# Shaping a nanobody against an acyl carrier protein

How does a binder grip a surface made mostly of loops, where acidic side chains mingle with prolines and other nonpolar groups? Charged groups and exposed backbone are comfortable in water, so a partner must compensate for the water it displaces. That is the problem at this site on an acyl carrier protein from Hyphomicrobiales. The structures and binding effects below are a prediction model's plausible guesses, not measurements.

Target sequence: MSTSTTKLADIIREALELPDTYPADKLMYSETPGWDSLAHMRIVAAVEEHFNIMMELDDITDFSDYDKGRAILIRHGV

Starting nanobody (VHH): EVQLVESGGGLVQAGGSLRLSCVASGITIGTHSMAWYRQPPGNERDWVATIRGDAIYYADSVKGRFTVSRDNAKNTLYLQMNSLEPEDTATYYCWDGKRRIWGQGTLVTVSS

This is the structural model for those sequences.
């Protein structure tokens, strides 16, 4: 899963102004610097645009960290 | 040319204090995200602290000992490090989130 999972981490890093080397397993809502509710919706929008998916409310509320984001992408076939 | 230049590192005994500076040129540090990271010898670069607008975040390992601040008049980001421990030994890097650039690093060595 290198391409999709790599791009997911990059989307989050770019939205939060984090370095390209920030560990993906430490990308967590409300813990990672700058990942507040406003940034969360920017991240969701960027993920939807890049992967051409529409996250439902349950997806948005479930998207609490990088691993959860990977699971959401899998459920959407990406 | 956009640059970040760290200074203030050196050798200090455990329990001591240092203040690091990161002077930006070619960019105004304003209110966008800036951060301190550190790379202990032989290890990966670890997050230390972030300032974004008025919000300030610290890694658990430095809370209560380190303070980040910025001085817009001097275009400088600071890291005040108190109660230093040998595990704080690292090269400290300044990160500018808007331009996505690193400084060159400044070495801090904490001896026991």
């Amino acid at each position: 899963m290198s391409t999709s999972t790599t791009k997911l981490a990059d989307i989050i890093r770019e939205a939060l102004e984090l370095p390209d080397t920030y560990p993906a397993d430490k990308l967590m809502y409300s813990e990672t610097p700058g990942w507040d509710s406003l940034a969360h919706m920017r991240i969701v929008a960027a993920v939807e645009e890049h992967f051409n998916i529409m996250m439902e409310l349950d997806d948005i509320t479930d998207f609490s960290d990088y691993d959860k984001g990977r699971a959401i992408l899998i459920r959407h076939g990406v | 040319e956009v640059q970040l230049v760290e200074s203030g590192g050196g050798l200090v005994q455990a329990g001591g204090s240092l203040r690091l500076s990161c002077v930006a040129s070619g960019i105004t540090i304003g209110t966008h995200s800036m951060a301190w990271y550190r790379q202990p010898p032989g290890n990966e670069r670890d997050w230390v602290a972030t300032i974004r607008g008025d919000a300030i975040y610290y890694a658990d390992s430095v809370k209560g000992r380190f303070t980040v601040s910025r001085d817009n008049a001097k275009n400088t980001l600071y890291l005040q490090m108190n109660s230093l421990e040998p595990e704080d030994t690292a090269t400290y890097y300044c990160w500018d989130g808007k331009r996505r650039i690193w400084g060159q690093g400044t070495l801090v060595t904490v001896s026991s």

Numbering runs sequentially along each chain rather than following an antibody scheme, and residues belong to the nanobody unless marked as the target's. Each step alters the working design, the best so far, and is compared with it.

## 1. Y57W

What does a larger aromatic ring do in CDR2?

Y57W is predicted to improve binding and is kept. The starting design has no reliable placement, whereas Trp57 now rests against target Pro33 and Gly34. A proline ring and bare glycine backbone plausibly make a good seat for the broad indole.

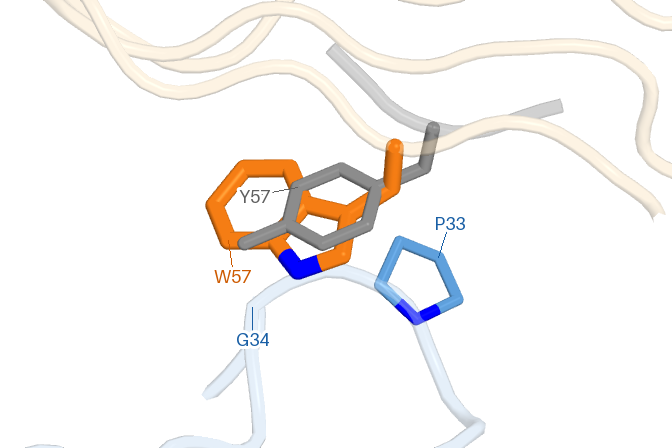
Y57W, with the old side chain in gray, the new one in orange, and target Pro33 and Gly34 in blue. Each close-up shows one of several predicted models, with close polar atoms joined by dashes; the text goes by what most predictions agree on, which may be fewer bonds.

## 2. A55E

How does an added acid fare in CDR2?

A55E is disfavored by the calculation and is dropped. Ala55 has no lasting contact, while Glu55 lies near target Asp36, where the negative charges may repel.

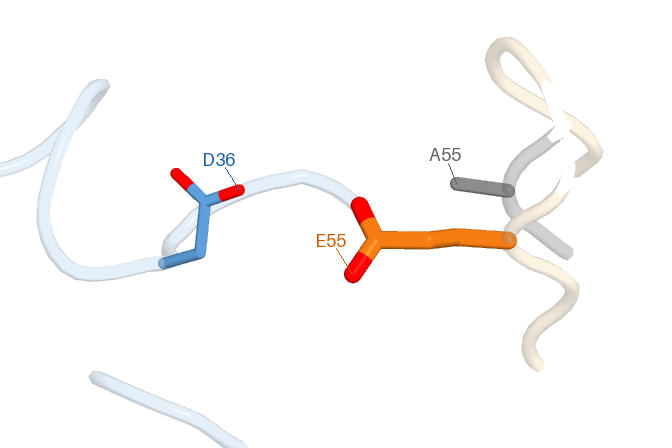
A55E beside target Asp36.

## 3. W57F+G97A

What follows from a smaller ring in CDR2 and an extra methyl group in CDR3?

W57F+G97A is predicted to be strongly deleterious. Trp57 had covered target Pro33 and Gly34, and Gly97 had grazed target Glu17, but the variant has no dependable pose. Either substitution could be responsible, and neither is kept.

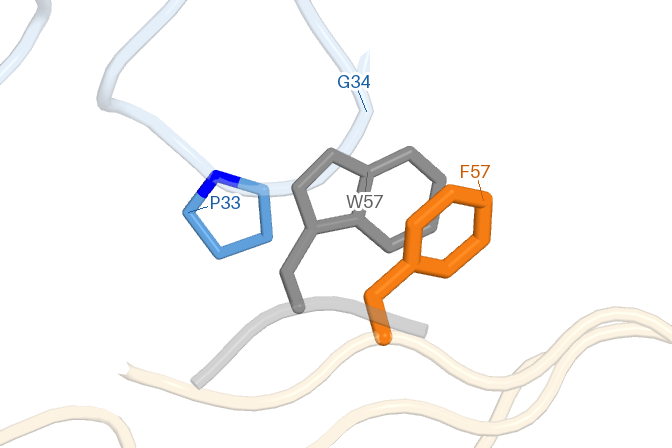
W57F with target Pro33 and Gly34.

## 4. H32L+W95R

What if CDR1 takes a leucine and CDR3 an arginine?

H32L+W95R is predicted to destabilize the complex greatly, leaving its geometry uncertain. In the working design, which stands, His32 only brushes target Glu17, while Trp95 hydrogen-bonds to that residue's backbone and lies against target Leu18 and Pro19. Losing tryptophan seems the likelier cause, though it is not isolated here.

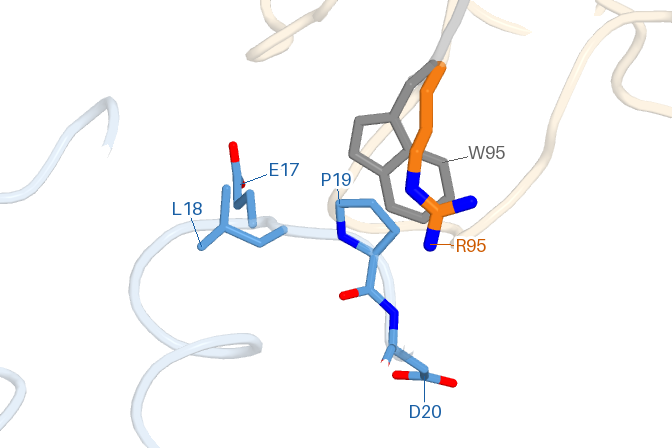
W95R laid onto the earlier design's pose, with target Glu17 through Asp20.

## 5. T50S+R52I+W57Y+R100N

What comes of remodelling CDR2 while removing a CDR3 charge?

The calculation strongly disfavors T50S+R52I+W57Y+R100N, which is discarded. No clear pose remains. Previously, Thr50 and Trp57 met target Pro33, and Arg100 formed a hydrogen bond to target Leu18's backbone and a salt bridge with target Asp20. Any relief from removing Arg52, near target Arg42, appears outweighed.

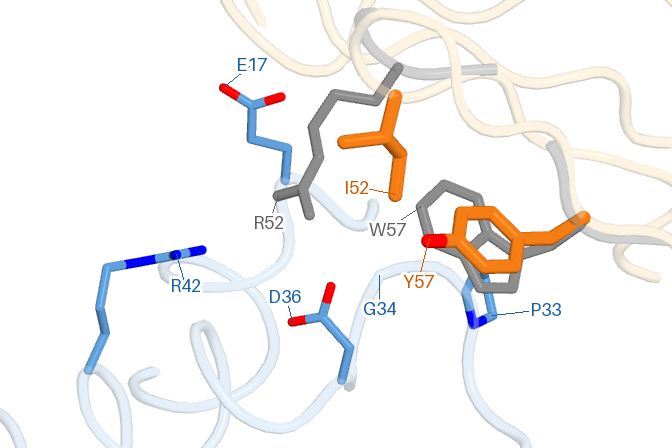
W57Y and R52I laid onto the earlier design's pose, with target Glu17, Pro33, Gly34, Asp36 and Arg42.

## 6. G97P

How does CDR3 respond to proline?

G97P is predicted to impair binding severely, so glycine stays. Its light touch on target Glu17 gives way to an unresolved interface. Proline adds bulk and restricts the backbone, and either could disturb this loop.

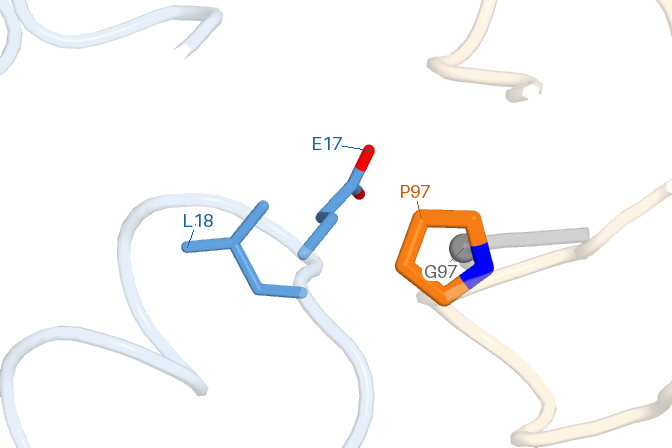
G97P laid onto the earlier design's pose, with target Glu17 and Leu18.

## 7. R52F+I56L

What happens when CDR2 trades arginine for phenylalanine, and isoleucine for leucine?

R52F+I56L is predicted to be beneficial and joins the working design. Arg52 sat near the similarly charged target Arg42. Phe52 instead nestles against target Glu17 and Gly34, and Trp57 extends its reach to target Glu31 and Thr32. Position 56 makes no persistent contact either way, so exchanging repulsion for packing at 52 is the likely, though unproven, explanation.

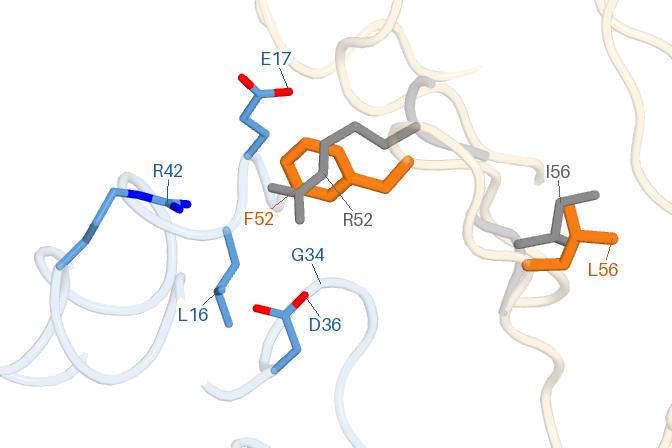
R52F+I56L with target Leu16, Glu17, Gly34, Asp36 and Arg42.

## 8. F52K+K98R

How do lysine in CDR2 and arginine in CDR3 suit this surface?

F52K+K98R is predicted to destabilize the complex and is set aside. Lys52 replaces the ring's packing with a positive charge near target Arg42, and Trp57 loses target Glu31 and Thr32. Position 98 skims target Glu17 both before and after, which points suspicion toward position 52.

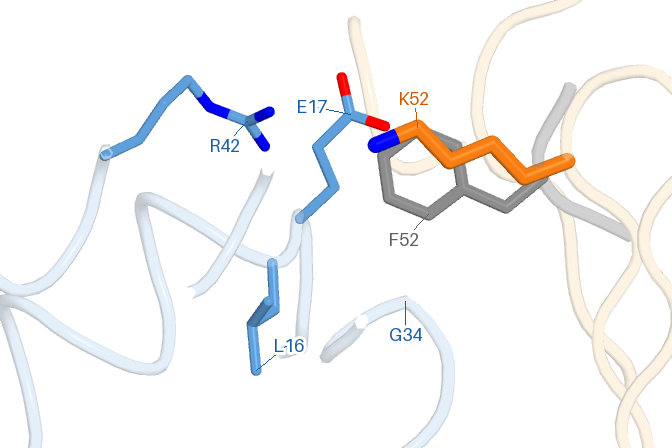
F52K with target Leu16, Glu17, Gly34 and Arg42.

## 9. T31D+F52S+W57Y+R99Y

What if two CDR2 side chains shrink while both other loops change?

T31D+F52S+W57Y+R99Y is heavily disfavored by the calculation and is not retained. Ser52 loses phenylalanine's contacts, and Tyr57 merely grazes target Gly34, where tryptophan spanned target Ser30 through Gly34. Positions 31 and 99 remain without stable contacts, so the reduced CDR2 packing probably matters most.

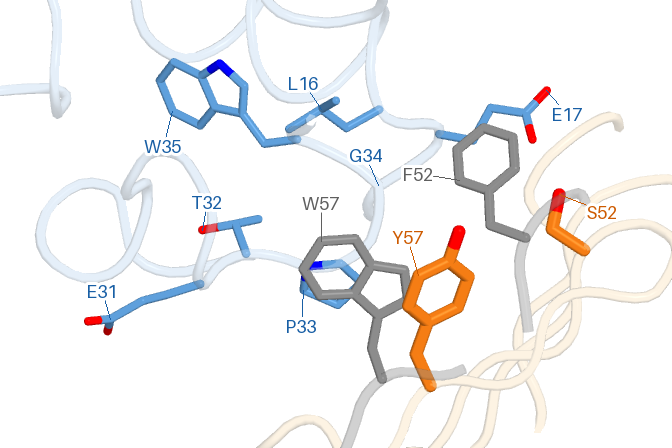
W57Y and F52S with target Leu16, Glu17 and Glu31 through Trp35.

## 10. F52Y+G97L+K98G+R100S

What is the effect of a hydroxyl on ring 52 and a reworked CDR3?

F52Y+G97L+K98G+R100S is predicted to be highly deleterious and is rejected. The variant cannot be placed with confidence. It alters the ring against target Glu17 and Gly34, changes two residues bordering target Glu17, and removes the salt bridge to target Asp20. These effects cannot be separated.

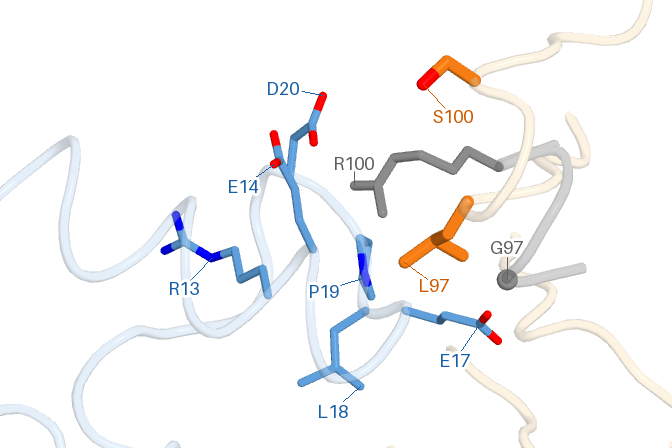
R100S and G97L with target Arg13, Glu14 and Glu17 through Asp20.

## 11. F52L+A55G+W57Y+R99H

How do leucine, glycine and tyrosine in CDR2 fare alongside histidine in CDR3?

Predicted binding is greatly impaired by F52L+A55G+W57Y+R99H, so the working design stands. Leu52 scarcely reaches target Gly34, and Tyr57 retains only target Pro33. Positions 55 and 99 make no sustained contact in either version. The smaller side chains at 52 and 57 seem unable to cover the same surface.

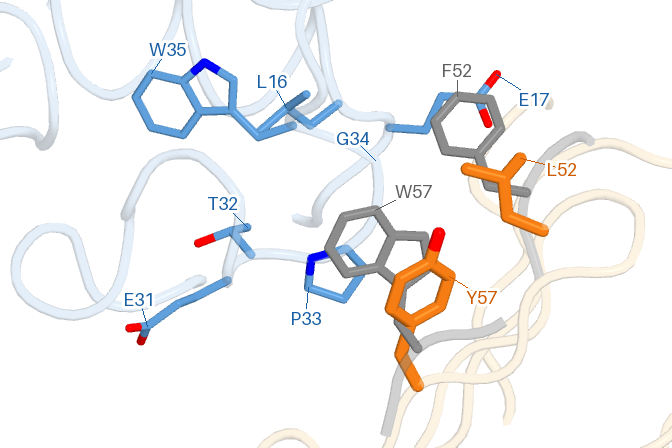
W57Y and F52L with target Leu16, Glu17 and Glu31 through Trp35.

## 12. I29F

What does phenylalanine do in CDR1?

I29F is favored by the calculation and is carried forward. Neither Ile29 nor Phe29 consistently touches the target, so the contacts at this position do not explain the gain.

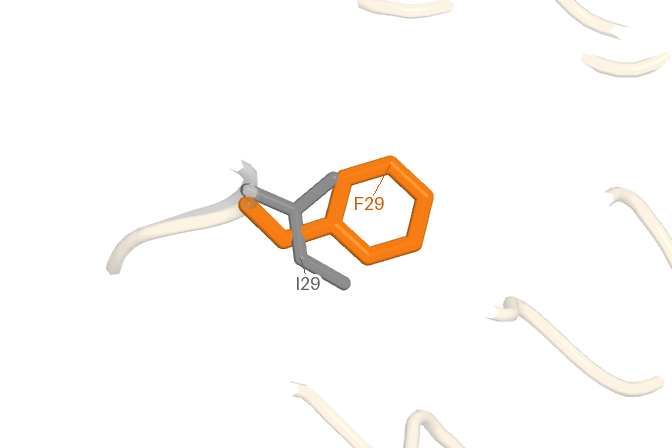
I29F, with no target residue close enough to be drawn.

## 13. H32Y+S33R+F52G+R100K

What if CDR1 grows bulkier, position 52 loses its side chain, and lysine replaces Arg100?

H32Y+S33R+F52G+R100K is predicted to destabilize the complex sharply and is dropped. No convincing arrangement emerges. Ser33 had fitted against target Glu17 with a backbone hydrogen bond, and Phe52 had contacted target Leu16, Glu17 and Gly34. Crowding at 33 and a gap at 52 are among the possible causes.

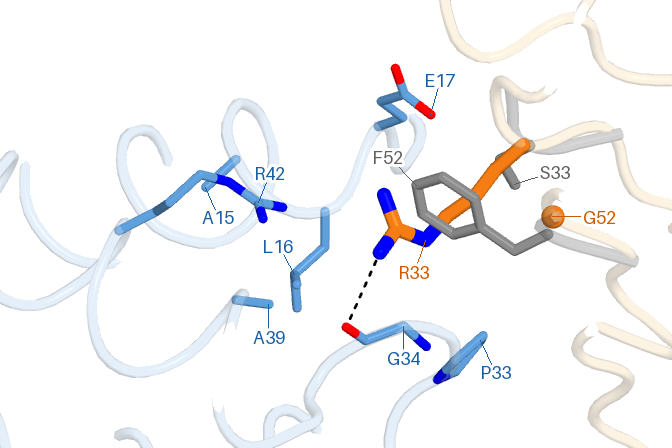
S33R and F52G with nearby target residues, including Leu16, Glu17, Gly34 and Arg42.

## 14. S33D+W95L+G97L+R100N

How does an acid in CDR1 combine with two leucines and an asparagine in CDR3?

The calculation strongly disfavors S33D+W95L+G97L+R100N, and none is kept. The binding mode becomes uncertain. The Trp95 and Arg100 side chains that hydrogen-bonded to the target backbone are gone, while Asp33 might repel target Glu17 and Leu97 might crowd it.

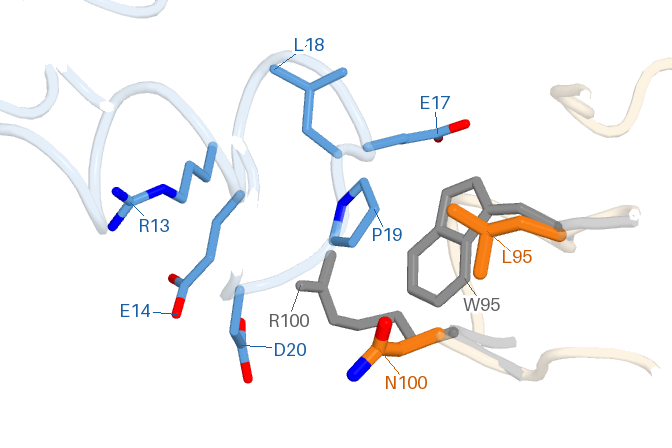
R100N and W95L laid onto the earlier design's pose, with target Arg13, Glu14 and Glu17 through Asp20.

## 15. M34V+D54S+A55E+R99H

What if CDR2's acid shifts along by one position, with substitutions in CDR1 and CDR3?

M34V+D54S+A55E+R99H is predicted to stabilize the complex, and all four are adopted. The contacts do not show why: positions 34, 54 and 99 have no regular target partner before or after, and Glu55 again approaches target Asp36. Removing Asp54 may offset the added charge disfavored in step 2, but that is conjecture.

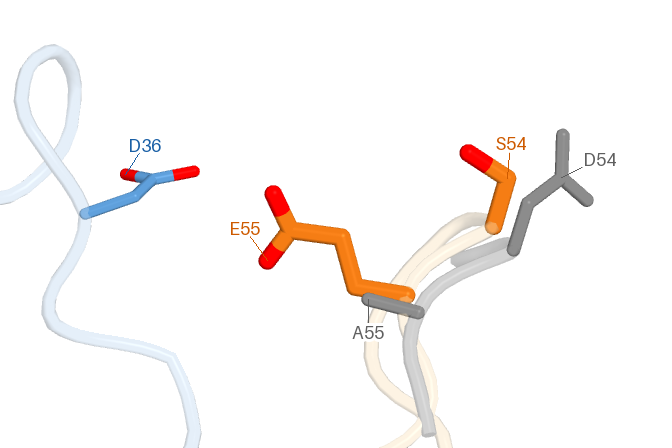
A55E and D54S with target Asp36.

## 16. R100S

What does serine do in place of this CDR3 arginine?

R100S is predicted to be deleterious, so arginine stays. Ser100 loses both the hydrogen bond to target Leu18's backbone and the salt bridge with target Asp20. Arginine's length and charged tip apparently let it serve both partners.

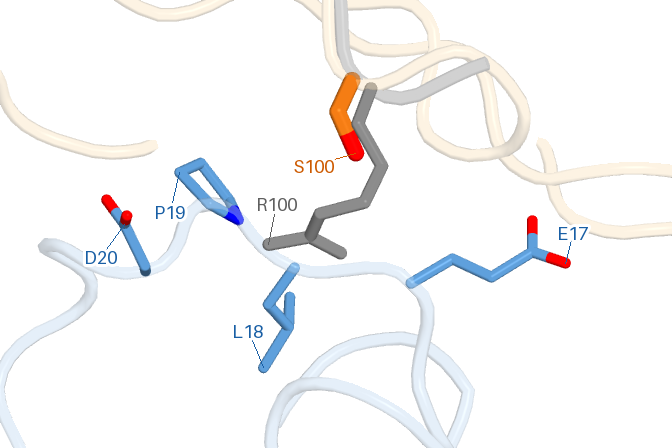
R100S with target Glu17 through Asp20.

## 17. W95Q

How does glutamine compare with tryptophan in CDR3?

W95Q is predicted to impair binding greatly and is discarded. The nanobody no longer has a well-defined position. Glutamine could in principle donate a hydrogen bond to target Glu17's backbone, but it lacks the broad ring that lay against target Leu18 and Pro19, suggesting that a donor alone is insufficient.

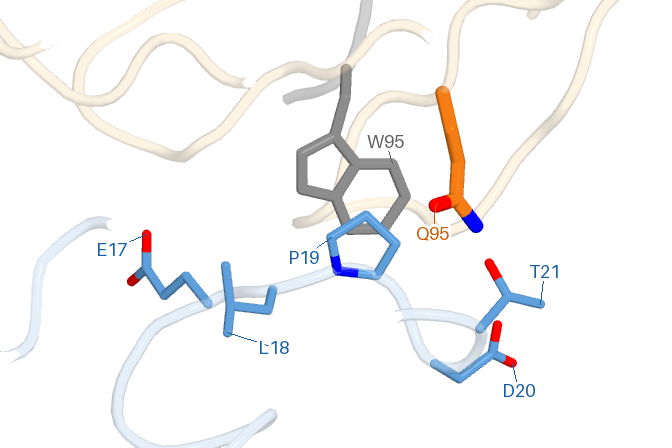
W95Q with target Glu17 through Thr21.

## 18. F29I+F52R+E55R+W57Y

What happens when three starting residues return and position 55 reverses charge?

F29I+F52R+E55R+W57Y is strongly disfavored by the calculation and is not adopted. No trustworthy pose survives. Arg55 might attract target Asp36, but any such benefit seems overwhelmed in a variant lacking both Phe52's packing and Trp57's coverage of target Ser30 through Trp35.

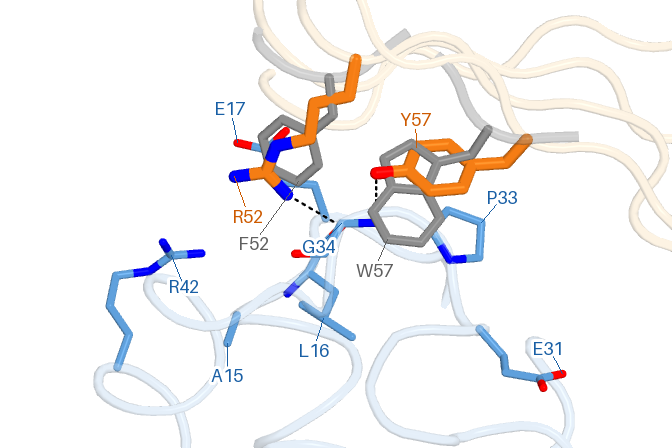
W57Y and F52R with nearby target residues, including Leu16, Glu17, Pro33, Gly34 and Arg42.

## 19. G97A

What does a single added methyl group do in CDR3?

G97A is predicted to be severely deleterious, and glycine is retained. Ala97 presses against target Glu17, which glycine only brushed, and Ser33 gains a hydrogen bond to the same residue. These added contacts do not explain the loss. Together with G97P, the result suggests that the loop needs glycine's small size or backbone freedom.

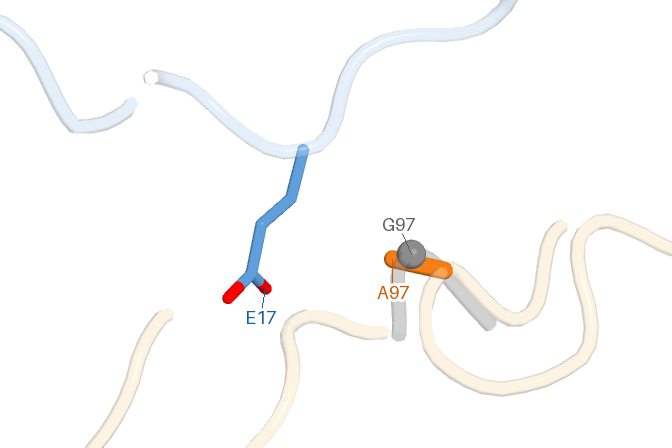
G97A with target Glu17.

## What does this target want from a binder?

The best design is the one from step 15, carrying I29F+M34V+R52F+D54S+A55E+I56L+Y57W+R99H. The calculation favors it far above the start and models its interface with confidence.

Final sequence: EVQLVESGGGLVQAGGSLRLSCVASGITFGTHSVAWYRQPPGNERDWVATIFGSELWYADSVKGRFTVSRDNAKNTLYLQMNSLEPEDTATYYCWDGKHRIWGQGTLVTVSS

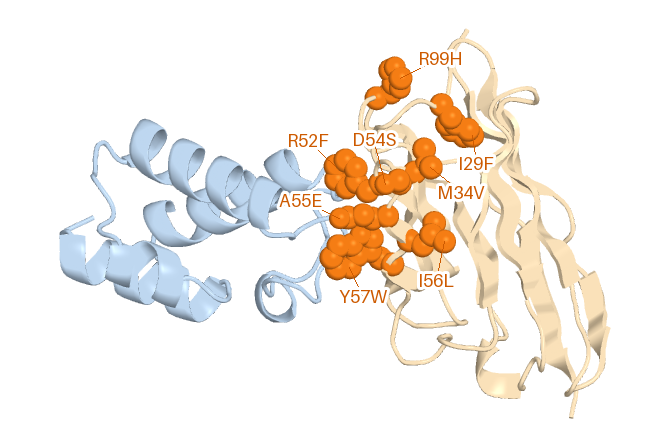
The final complex, with the target in pale blue, the binder in pale orange, and side chains that differ from the start as orange spheres.

The predictions favor broad aromatic side chains laid over the target's loops. Trp57 covers target Ser30 through Trp35, Phe52 meets target Leu16, Glu17 and Gly34, and Trp95 combines packing on target Leu18 and Pro19 with a hydrogen bond to target Glu17's backbone. Thr50 and the framework residues Tyr37, Trp47 and Trp102 complete the surface around target Pro19, Tyr22 and Pro33, although none is tested individually.

The favored polar contacts come from a long, positive Arg100, reaching target Asp20 and the backbone of target Leu18, and from a small Ser33 against target Glu17, though Ser33 is only varied in combination.

The predictions argue against smaller residues at 57 or 95, replacing Gly97, and positive charge at 52, which lies near target Arg42 despite the site's overall acidity. An acid at 55 warrants caution, since it is disfavored alone and accepted only alongside other substitutions.